# Designing a minibinder against NifQ

The target was the nitrogen fixation protein NifQ, from Pseudomonadota.

Target sequence: MTTPPLPKVPAHDAAGPVPAPPIGDGRSLLAAARDPREALTLAFAGVIGRALDAGRRPLIRGLAEADFQRLLAAFFPGAALRNGDPGQAPPDEFDELLELLLESRREPSETLTWLSHAIAAAAMRDNHLWQDLGLPNRPLLSHLMATCFPALAALNVGDMKWKKFFYRQLCERAAVPICKSPNCADCVDVADCFGHGEDAAPRP

Starting binder sequence: MRRRKMTPEELEEYIERKIRFLRRLMKNDDDFEATSQLYDLSEAIVKRLMEEVGASDRARELFDEFKELKRERVEAHERASR

Backbone model:
């Protein structure tokens, strides 16, 4: 089975260039990009650039420094940046959303692992997801999601805005039945089939 | 596949995360009905989890905060719609 190619912004017919970051080194990062029109490259540059502009570390939340350096080598050869150590963050949905994205990758590649981190980090920001990823528009984000996380993206049948869609998915994951027997000692996840009206959340 | 049962502490943290996420959605809430559906879904799930897990006093307080957030949002929408 061949993997469909990742989406790209067309060279001369792109819906505008990558939105200019307000300030900082994000623009210079794209100058170091191996393929500055590729959607993955734009998303990585967008998340990194917005973190740089805000003075935030880590640049891509959740990535170990070694993984971040491999990302730079693959997408921005010659760029000299450090991800930085995580600070303490308030409780939010990053870990839960990251788990969902990792489980939903089309393939368990390093690239889609890095993308999962970038998307989860951007999802904790205040704007529309495509804006927080630095992508030029929502259709490119939707195409990226359909290509990289096809089973998850297919569940967005109503074309919900992506952060709202993620919230719904995380809510539905919590709705997957826990043992409903009065005797929880009789319930074992592996051996216990709730063969009646189970209210399971969709799975990719 | 089934989710393991949350501890009472995990339920408290879950409710806190849902409150924070809904507050973020409210900052750029351009679709009142879609966000209302998410509030309703989350409320139903939290109620079920509290029944299944056994809610601590803190979880009940957090759920009251969740419901107040929902009411404040509806009131703000009604003011803007007049």
């Amino acid at each position: 089975m061949t993997t469909p190619p990742l989406p790209k912004v067309p060279a001369h017919d792109a819906a505008g260039p990558v939105p200019a970051p307000p300030i900082g080194d994000g623009r210079s990062l794209l100058a170091a990009a191996r393929d500055p029109r590729e959607a993955l490259t734009l998303a990585f540059a967008g998340v990194i650039g917005r973190a740089l502009d805000a003075g935030r570390r880590p640049l891509i939340r959740g990535l170990a420094e070694a993984d971040f350096q491999r990302l730079l080598a693959a997408f921005f050869p010659g760029a000299a940046l450090r991800n930085g150590d995580p600070g303490q963050a308030p409780p939010d949905e990053f870990d839960e959303l990251l788990e969902l994205l990792l489980e939903s990758r089309r393939e368990p590649s390093e690239t889609l692992t890095w993308l999962s981190h970038a998307i989860a980090a951007a999802a904790m920001r205040d704007n529309h997801l495509w804006q927080d990823l630095g992508l030029p528009n929502r259709p490119l984000l939707s195409h990226l999601m359909a290509t990289c996380f096809p089973a998850l993206a297919a569940l967005n049948v109503g074309d919900m805005k992506w952060k709202k869609f993620f919230y719904r998915q995380l809510c539905e994951r919590a709705a997957v039945p826990i043992c409903k027997s009065p005797n929880c000692a009789d319930c074992v996840d592996v051996a216990d089939c709730f063969g009646h009206g189970e209210d399971a959340a969709p799975r990719p | 596949m089934r989710r393991r049962k949350m501890t009472p502490e995990e339920l408290e943290e879950y409710i806190e995360r849902k409150i924070r996420f809904l507050r973020r959605l409210m900052k750029n809430d351009d679709d009142f009905e879609a966000t209302s559906q998410l509030y309703d879904l989350s409320e139903a799930i939290v109620k079920r989890l509290m029944e299944e897990v056994g809610a601590s006093d803190r979880a009940r307080e957090l759920f009251d905060e969740f419901k107040e957030l929902k009411r404040e949002r509806v009131e703000a929408h009604e003011r803007a719609s007049r």

Every structure and outcome here reflects how a prediction model saw the interface, and none was measured in a lab.

## The first helix and the target's Y167

The first candidate carried L22F, in the binder's first helix, and predicted affinity fell sharply as a result. Phenylalanine rested against the target's Y167 just as leucine had, but the binder's R17 and F21 lost their packing on the target's E93. The ring may have been too bulky to fit without disturbing its neighbors, and the starting design remained the parent sequence.

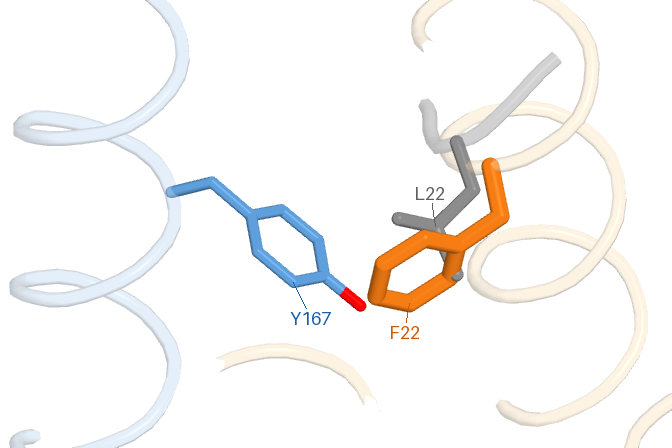
L22F beside the target's Y167, with the old side chain in gray, the new one in orange and target residues in blue. The close-ups each come from a single predicted structure, whose polar contacts are dashed; only those that persist from model to model count as bonds in the text.

The binder with L25E, one turn along, was expected to bind much less avidly than the parent sequence. Leucine had lain across the target's K163, K164 and Y167. Glutamate kept only K164, forming a salt bridge with it, and the pose shifted. Lysines have long, greasy stems beneath their charged tips, and covering those stems and the tyrosine ring apparently mattered more than pairing charges.

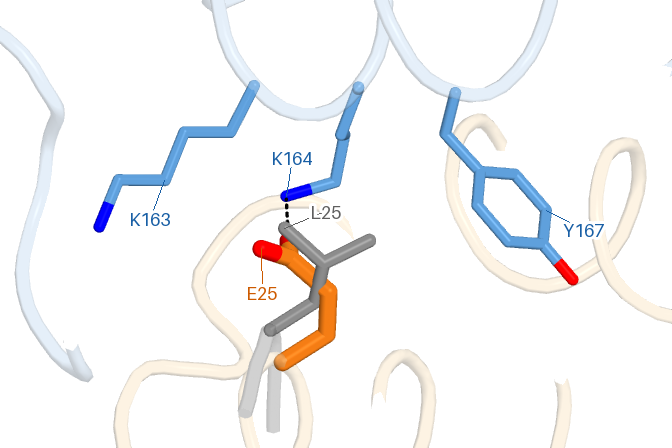
L25E with the target's K163, K164 and Y167.

## The turn between the helices and its flanks

Next came N28I, at the end of the first helix, together with A34E in the second, and this candidate was predicted to bind more tightly. Isoleucine traded asparagine's hydrogen bond to the backbone of the target's D126 for packing on N127 and H128 in the same loop. Alanine had only grazed the target's K164, whereas glutamate formed a salt bridge with it and lay against M160 as well. Either swap could have supplied the gain, and both entered the parent sequence.

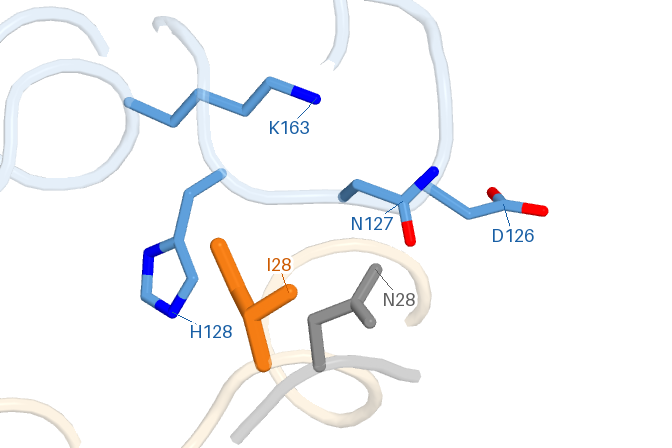
N28I with the target's D126, N127, H128 and K163.

In the modelled complex, the R24K variant bound more favorably than the parent sequence. This first-helix arginine had rested on the target's M124. Lysine kept that contact and added a hydrogen bond to the M124 backbone and a salt bridge with D126. The charge was unchanged, so the shorter side chain probably just placed it better against the target's loop. The swap was carried forward.

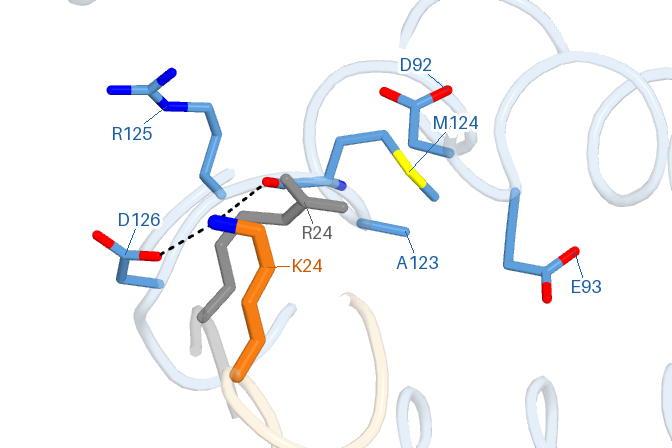
R24K with the target's D92, E93 and A123 through D126.

## The second helix and the binder's N-terminal loop

A candidate combining T35H and R48Y, both in the second helix, was forecast to bind about on par with the parent sequence. Histidine preserved threonine's hydrogen bond to the target's K164 and also leaned against it. Tyrosine gave up arginine's packing and backbone hydrogen bond at the target's A175 and found no lasting partner, and the pose moved. A gain and a loss may have cancelled, or neither swap mattered much. Neither was kept.

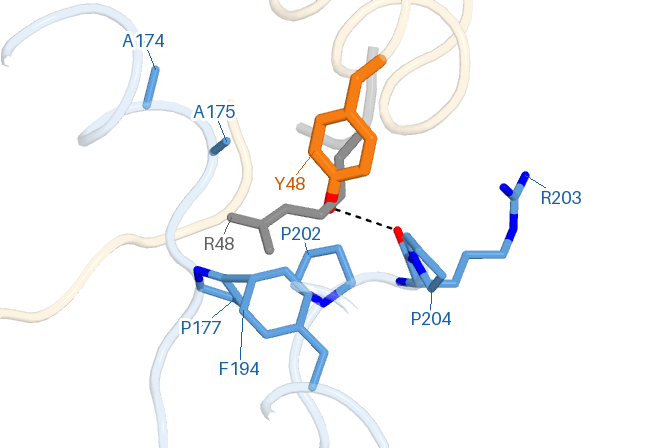
R48Y with nearby target residues, including A174, A175, P177 and F194.

On its own, T35N came out as affinity-enhancing in the prediction. Asparagine made a hydrogen bond to the target's K164, as threonine had, so the local contact did not explain the gain. Elsewhere, the binder's I28 and D29 settled against the target's D126 and H128, and its K18 paired with E96, while some packing around the target's P91 was lost. A subtle reseating may have been responsible. N35 joined the parent sequence.

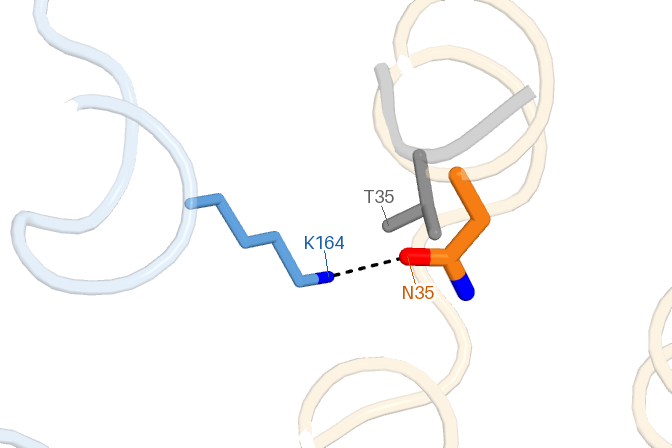
T35N beside the target's K164, with the old binder laid onto the new pose.

With R4E in the N-terminal loop and Q37E in the second helix, predicted affinity decreased. R4 had brushed the target's I178, and its replacement made no stable contact. Position 37 went from skimming the target's M160 to skimming R168. More tellingly, the binder's R2 came off the target's C179, and R3 lost its hold on A174. The added negative charge may have unsettled the loop, though the blame could not be divided between the swaps. Both were dropped.

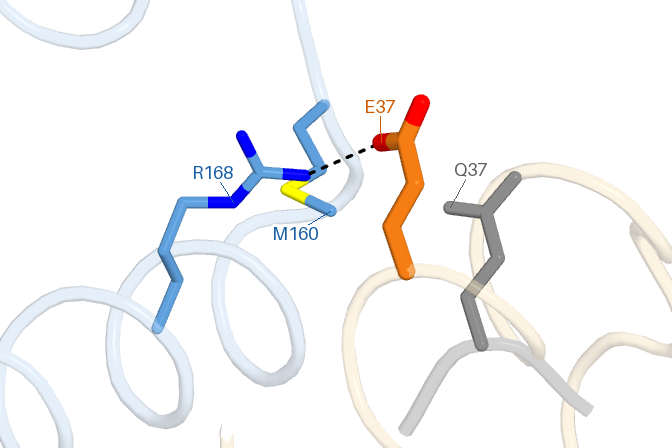
Q37E with the target's M160 and R168.

The binder with Y39I, also in the second helix, was expected to bind far less avidly than the parent sequence. Neither side chain touched the target consistently, yet the binder's R17 and K18 lost salt bridges to the target's E93 and E96, respectively. The effect looked indirect: tyrosine may have supported the binder's own fold in a way that the smaller, beta-branched isoleucine could not. Y39 stayed.

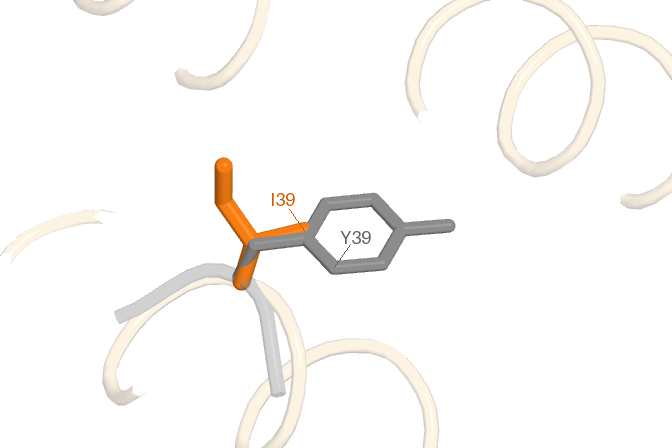
Y39I, with no target residue close enough to be drawn.

R4E then returned alongside I15L, in the first helix, and the computed result was much looser binding. Position 4 again lost its light touch on the target's I178, while position 15 had no regular target contact before or after. The pose shifted, and the binder's R2 and R3 again let go of the target's C179 and A174. That recurring loss cast suspicion on R4E, but it was never tested alone, and I15L could have altered the binder's internal packing. Neither was retained.

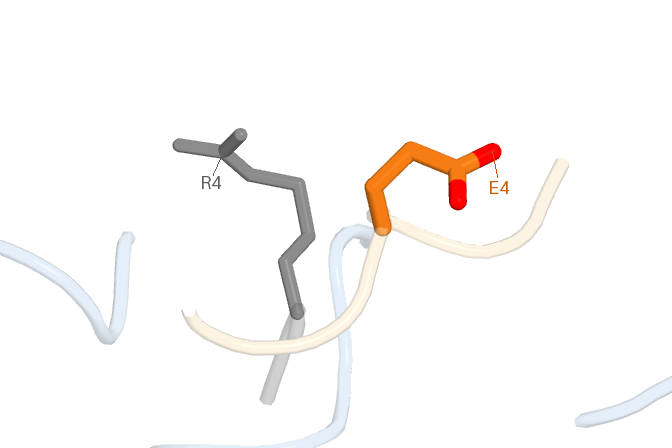
R4E, with the old binder laid onto the new pose and no target residue near enough to be drawn.

In the simulated complex, a candidate with the second-helix swaps S42L and R48G bound far less favorably than the parent sequence. Serine had nestled against the target's Y167 and hydrogen-bonded to it. Leucine, which has no hydroxyl, lay against C171 instead. Glycine removed arginine's hydrogen bond to the backbone of the target's A175, and it also tends to destabilize helices. The pose changed, either swap could have been at fault, and both were discarded.

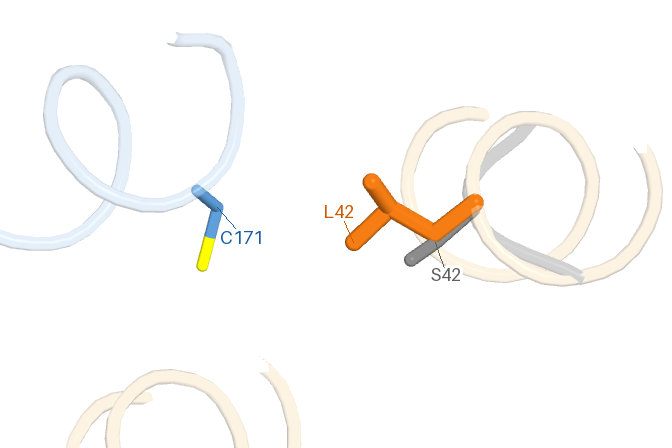
S42L beside the target's C171, with the old binder laid onto the new pose.

## Charged patches on the target

The R17I variant, altered in the first helix, was predicted to show much weaker binding than the parent sequence. Arginine had stretched along the target's P91, D92 and E93 and formed salt bridges with E93 and E96. With isoleucine, the model could not place the binder with any confidence, so there were no new contacts to compare. A short, nonpolar side chain was presumably a poor match for such an acidic patch. R17 stayed.

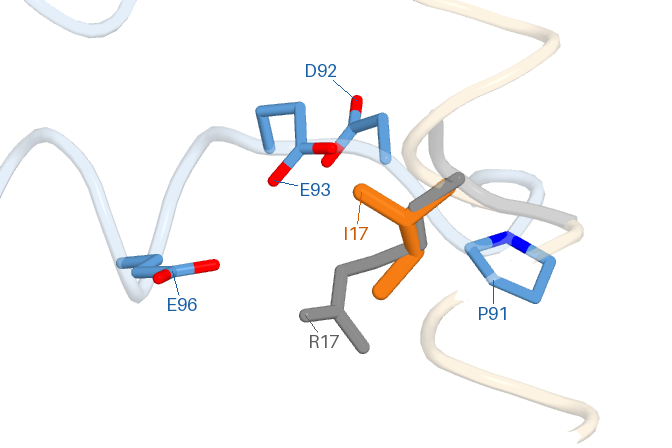
R17I with the target's P91, D92, E93 and E96, the variant laid onto the earlier design's pose.

Tested alone, Q37E was rated strongly affinity-reducing by the model. Where glutamine had only just reached the target's M160, glutamate formed a salt bridge with R168, while the binder's E34 lost its hydrogen bond to the backbone of the target's K161. Another acid so close to E34 may have disturbed it, but the contacts explained neither the size of the drop nor why it was milder with R4E present. Glutamine was kept.

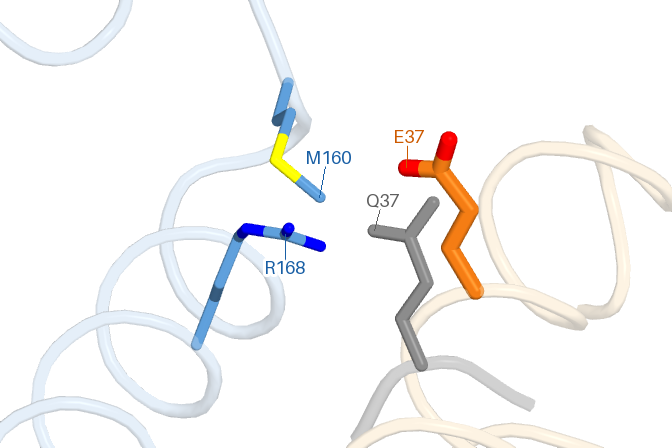
Q37E alone, with the target's M160 and R168.

## Along the target's helix, from Y167 to the loop beyond

When F21W in the first helix was combined with L49R in the second, predicted affinity declined. Tryptophan kept phenylalanine's packing on the target's E93, M124 and Y167 and extended it to F166 and L170. Arginine hydrogen-bonded to the backbone of the target's A174, which leucine had scarcely reached. However, the binder's R2, I28 and I45 lost packing on the target's C179, D126 and A174, respectively. The local gains seemed to cost fit elsewhere, though neither swap could be singled out. The parent sequence stood.

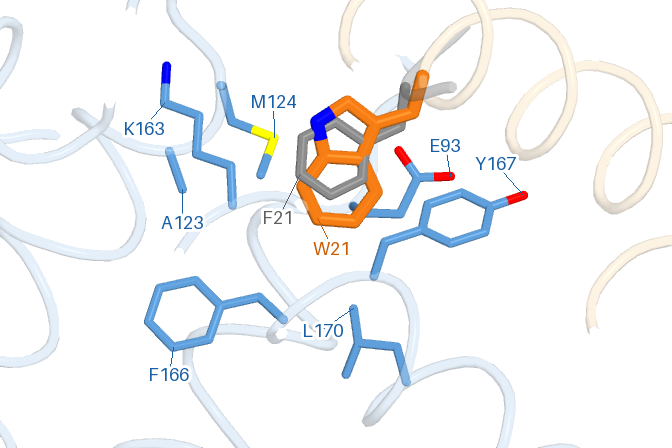
F21W with nearby target residues, including E93, M124, F166, Y167 and L170.

The binder with M1H at the N-terminus and K18F in the first helix was expected to bind far less avidly. Histidine lost methionine's faint contact with the target's V176. The bigger change was at position 18, where lysine had paired with the target's E93 and E96 while packing on Y167 and C171. Phenylalanine sat against C171, A174, A175 and I178 instead, in a different pose altogether. Losing the lysine's charge was the likelier cause, although it was not isolated. Neither swap was adopted.

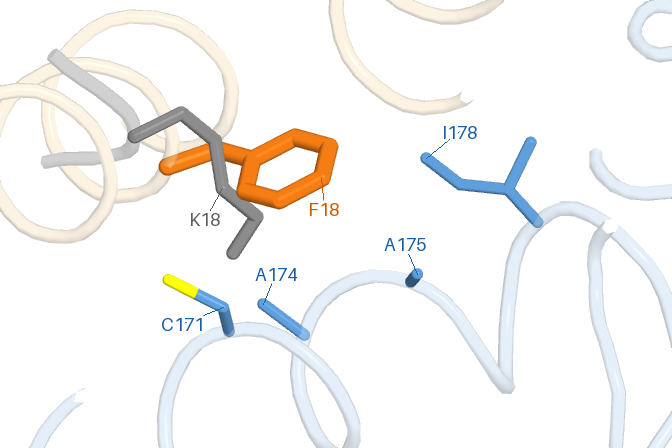
K18F with the target's C171, A174, A175 and I178, the old binder laid onto the new pose.

As for R3E, in the N-terminal loop, the prediction was looser binding. R3 had hydrogen-bonded to the backbone of the target's A174 and V176, packed on A174 and I178, and made a backbone-to-backbone hydrogen bond with C179. Glutamate held none of these, and the binder's R2 slipped off C179 too. Arginine can donate hydrogen bonds to the exposed carbonyls at the end of a helix, whereas a carboxylate cannot, which probably explained the loss. R3 remained.

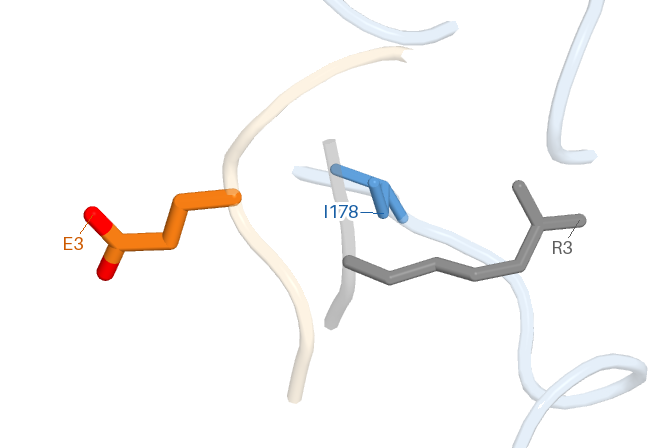
R3E beside the target's I178, with the old binder laid onto the new pose.

In the modelled complex, the R48F variant bound less favorably than the parent sequence. The ring lay against the target's A175 but could not reproduce arginine's hydrogen bond to its backbone, and the binder's nearby I45 lost contact with A174. That bond may have helped to seat the second helix. It did not seem indispensable, since the candidate with T35H and R48Y had held level without it. Arginine was retained.

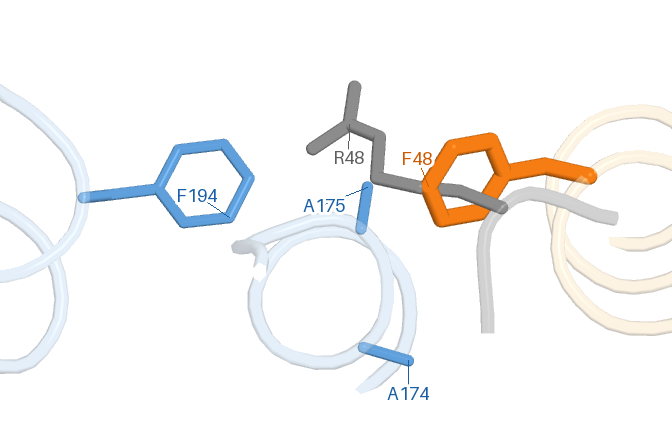
R48F with the target's A174, A175 and F194.

The L22W variant was forecast to show weaker binding than the parent sequence. Tryptophan packed on the target's Y167, as leucine had, and added a hydrogen bond to it. But the pose shifted, and the binder's R2 and R3 lost their contacts with the target's C179 and A174. The penalty was smaller than with phenylalanine, so size alone was not the story, but both results suggested that an aromatic ring fitted poorly in this part of the first helix. L22 stayed.

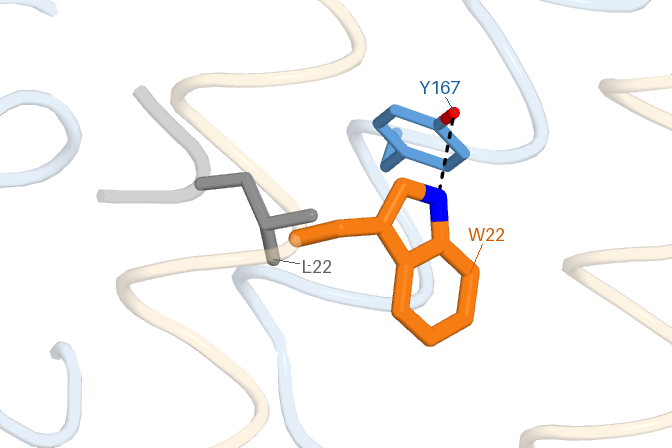
L22W beside the target's Y167.

The model classed Y14N, earlier in the same helix, as affinity-reducing. Tyrosine had covered the target's A174, while asparagine hydrogen-bonded to E96 instead. The binder's I45 also lost its packing on A174, and L38 came away from the target's R168. The new polar contact apparently did not make up for uncovering a small nonpolar patch, and the swap was left out.

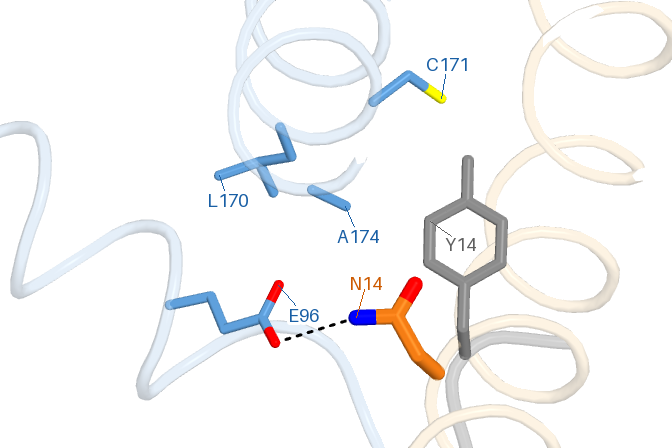
Y14N with the target's E96, L170, C171 and A174.

## What NifQ wants from a binder

The best design overall carried R24K, N28I, A34E and T35N. It was predicted to bind far better than the starting design, with a confidently modelled interface.

Final binder sequence: MRRRKMTPEELEEYIERKIRFLRKLMKIDDDFEENSQLYDLSEAIVKRLMEEVGASDRARELFDEFKELKRERVEAHERASR

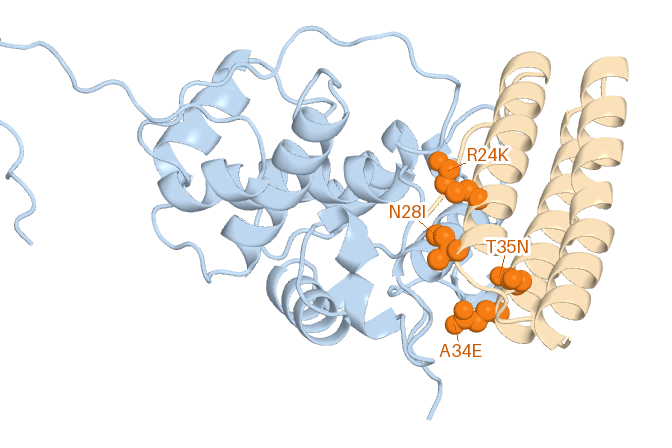
The whole final complex, with the target in pale blue, the binder in pale orange and the side chains that differ from the start as orange spheres.

The predictions favored a largely nonpolar center against the target's helix from K163 to A175. The binder's F21, L22, L25 and L38 gathered around the target's Y167, with the small, polar S42 hydrogen-bonding to it, while Y14, L41 and I45 covered the stretch toward A175. Leucine was preferred to aromatics at position 22 and to glutamate at 25, and tyrosine to asparagine at 14. Positions 38, 41 and 45 were never varied, so their role rested on contacts alone.

Around that center, the predictions favored well-placed polar groups. The target's acidic E93 and E96 called for long, positive side chains at binder positions 17 and 18, with the clearest evidence for R17. The target's loop from M124 to H128 suited K24 and accommodated I28, which arrived together with E34, a partner for the target's K161 and K164. Asparagine did best at position 35, also beside K164. At the far end of the target's helix, the binder's R3 and, less decisively, R48 supplied hydrogen bonds to the backbone.

The predictions argued against glutamate at binder positions 3, 25 and 37, and against assuming that a residue away from the target, such as Y39, was free to change. A new salt bridge or a larger ring was not enough by itself: several candidates gained a contact at the swapped position and were still predicted to bind more weakly, as contacts elsewhere gave way.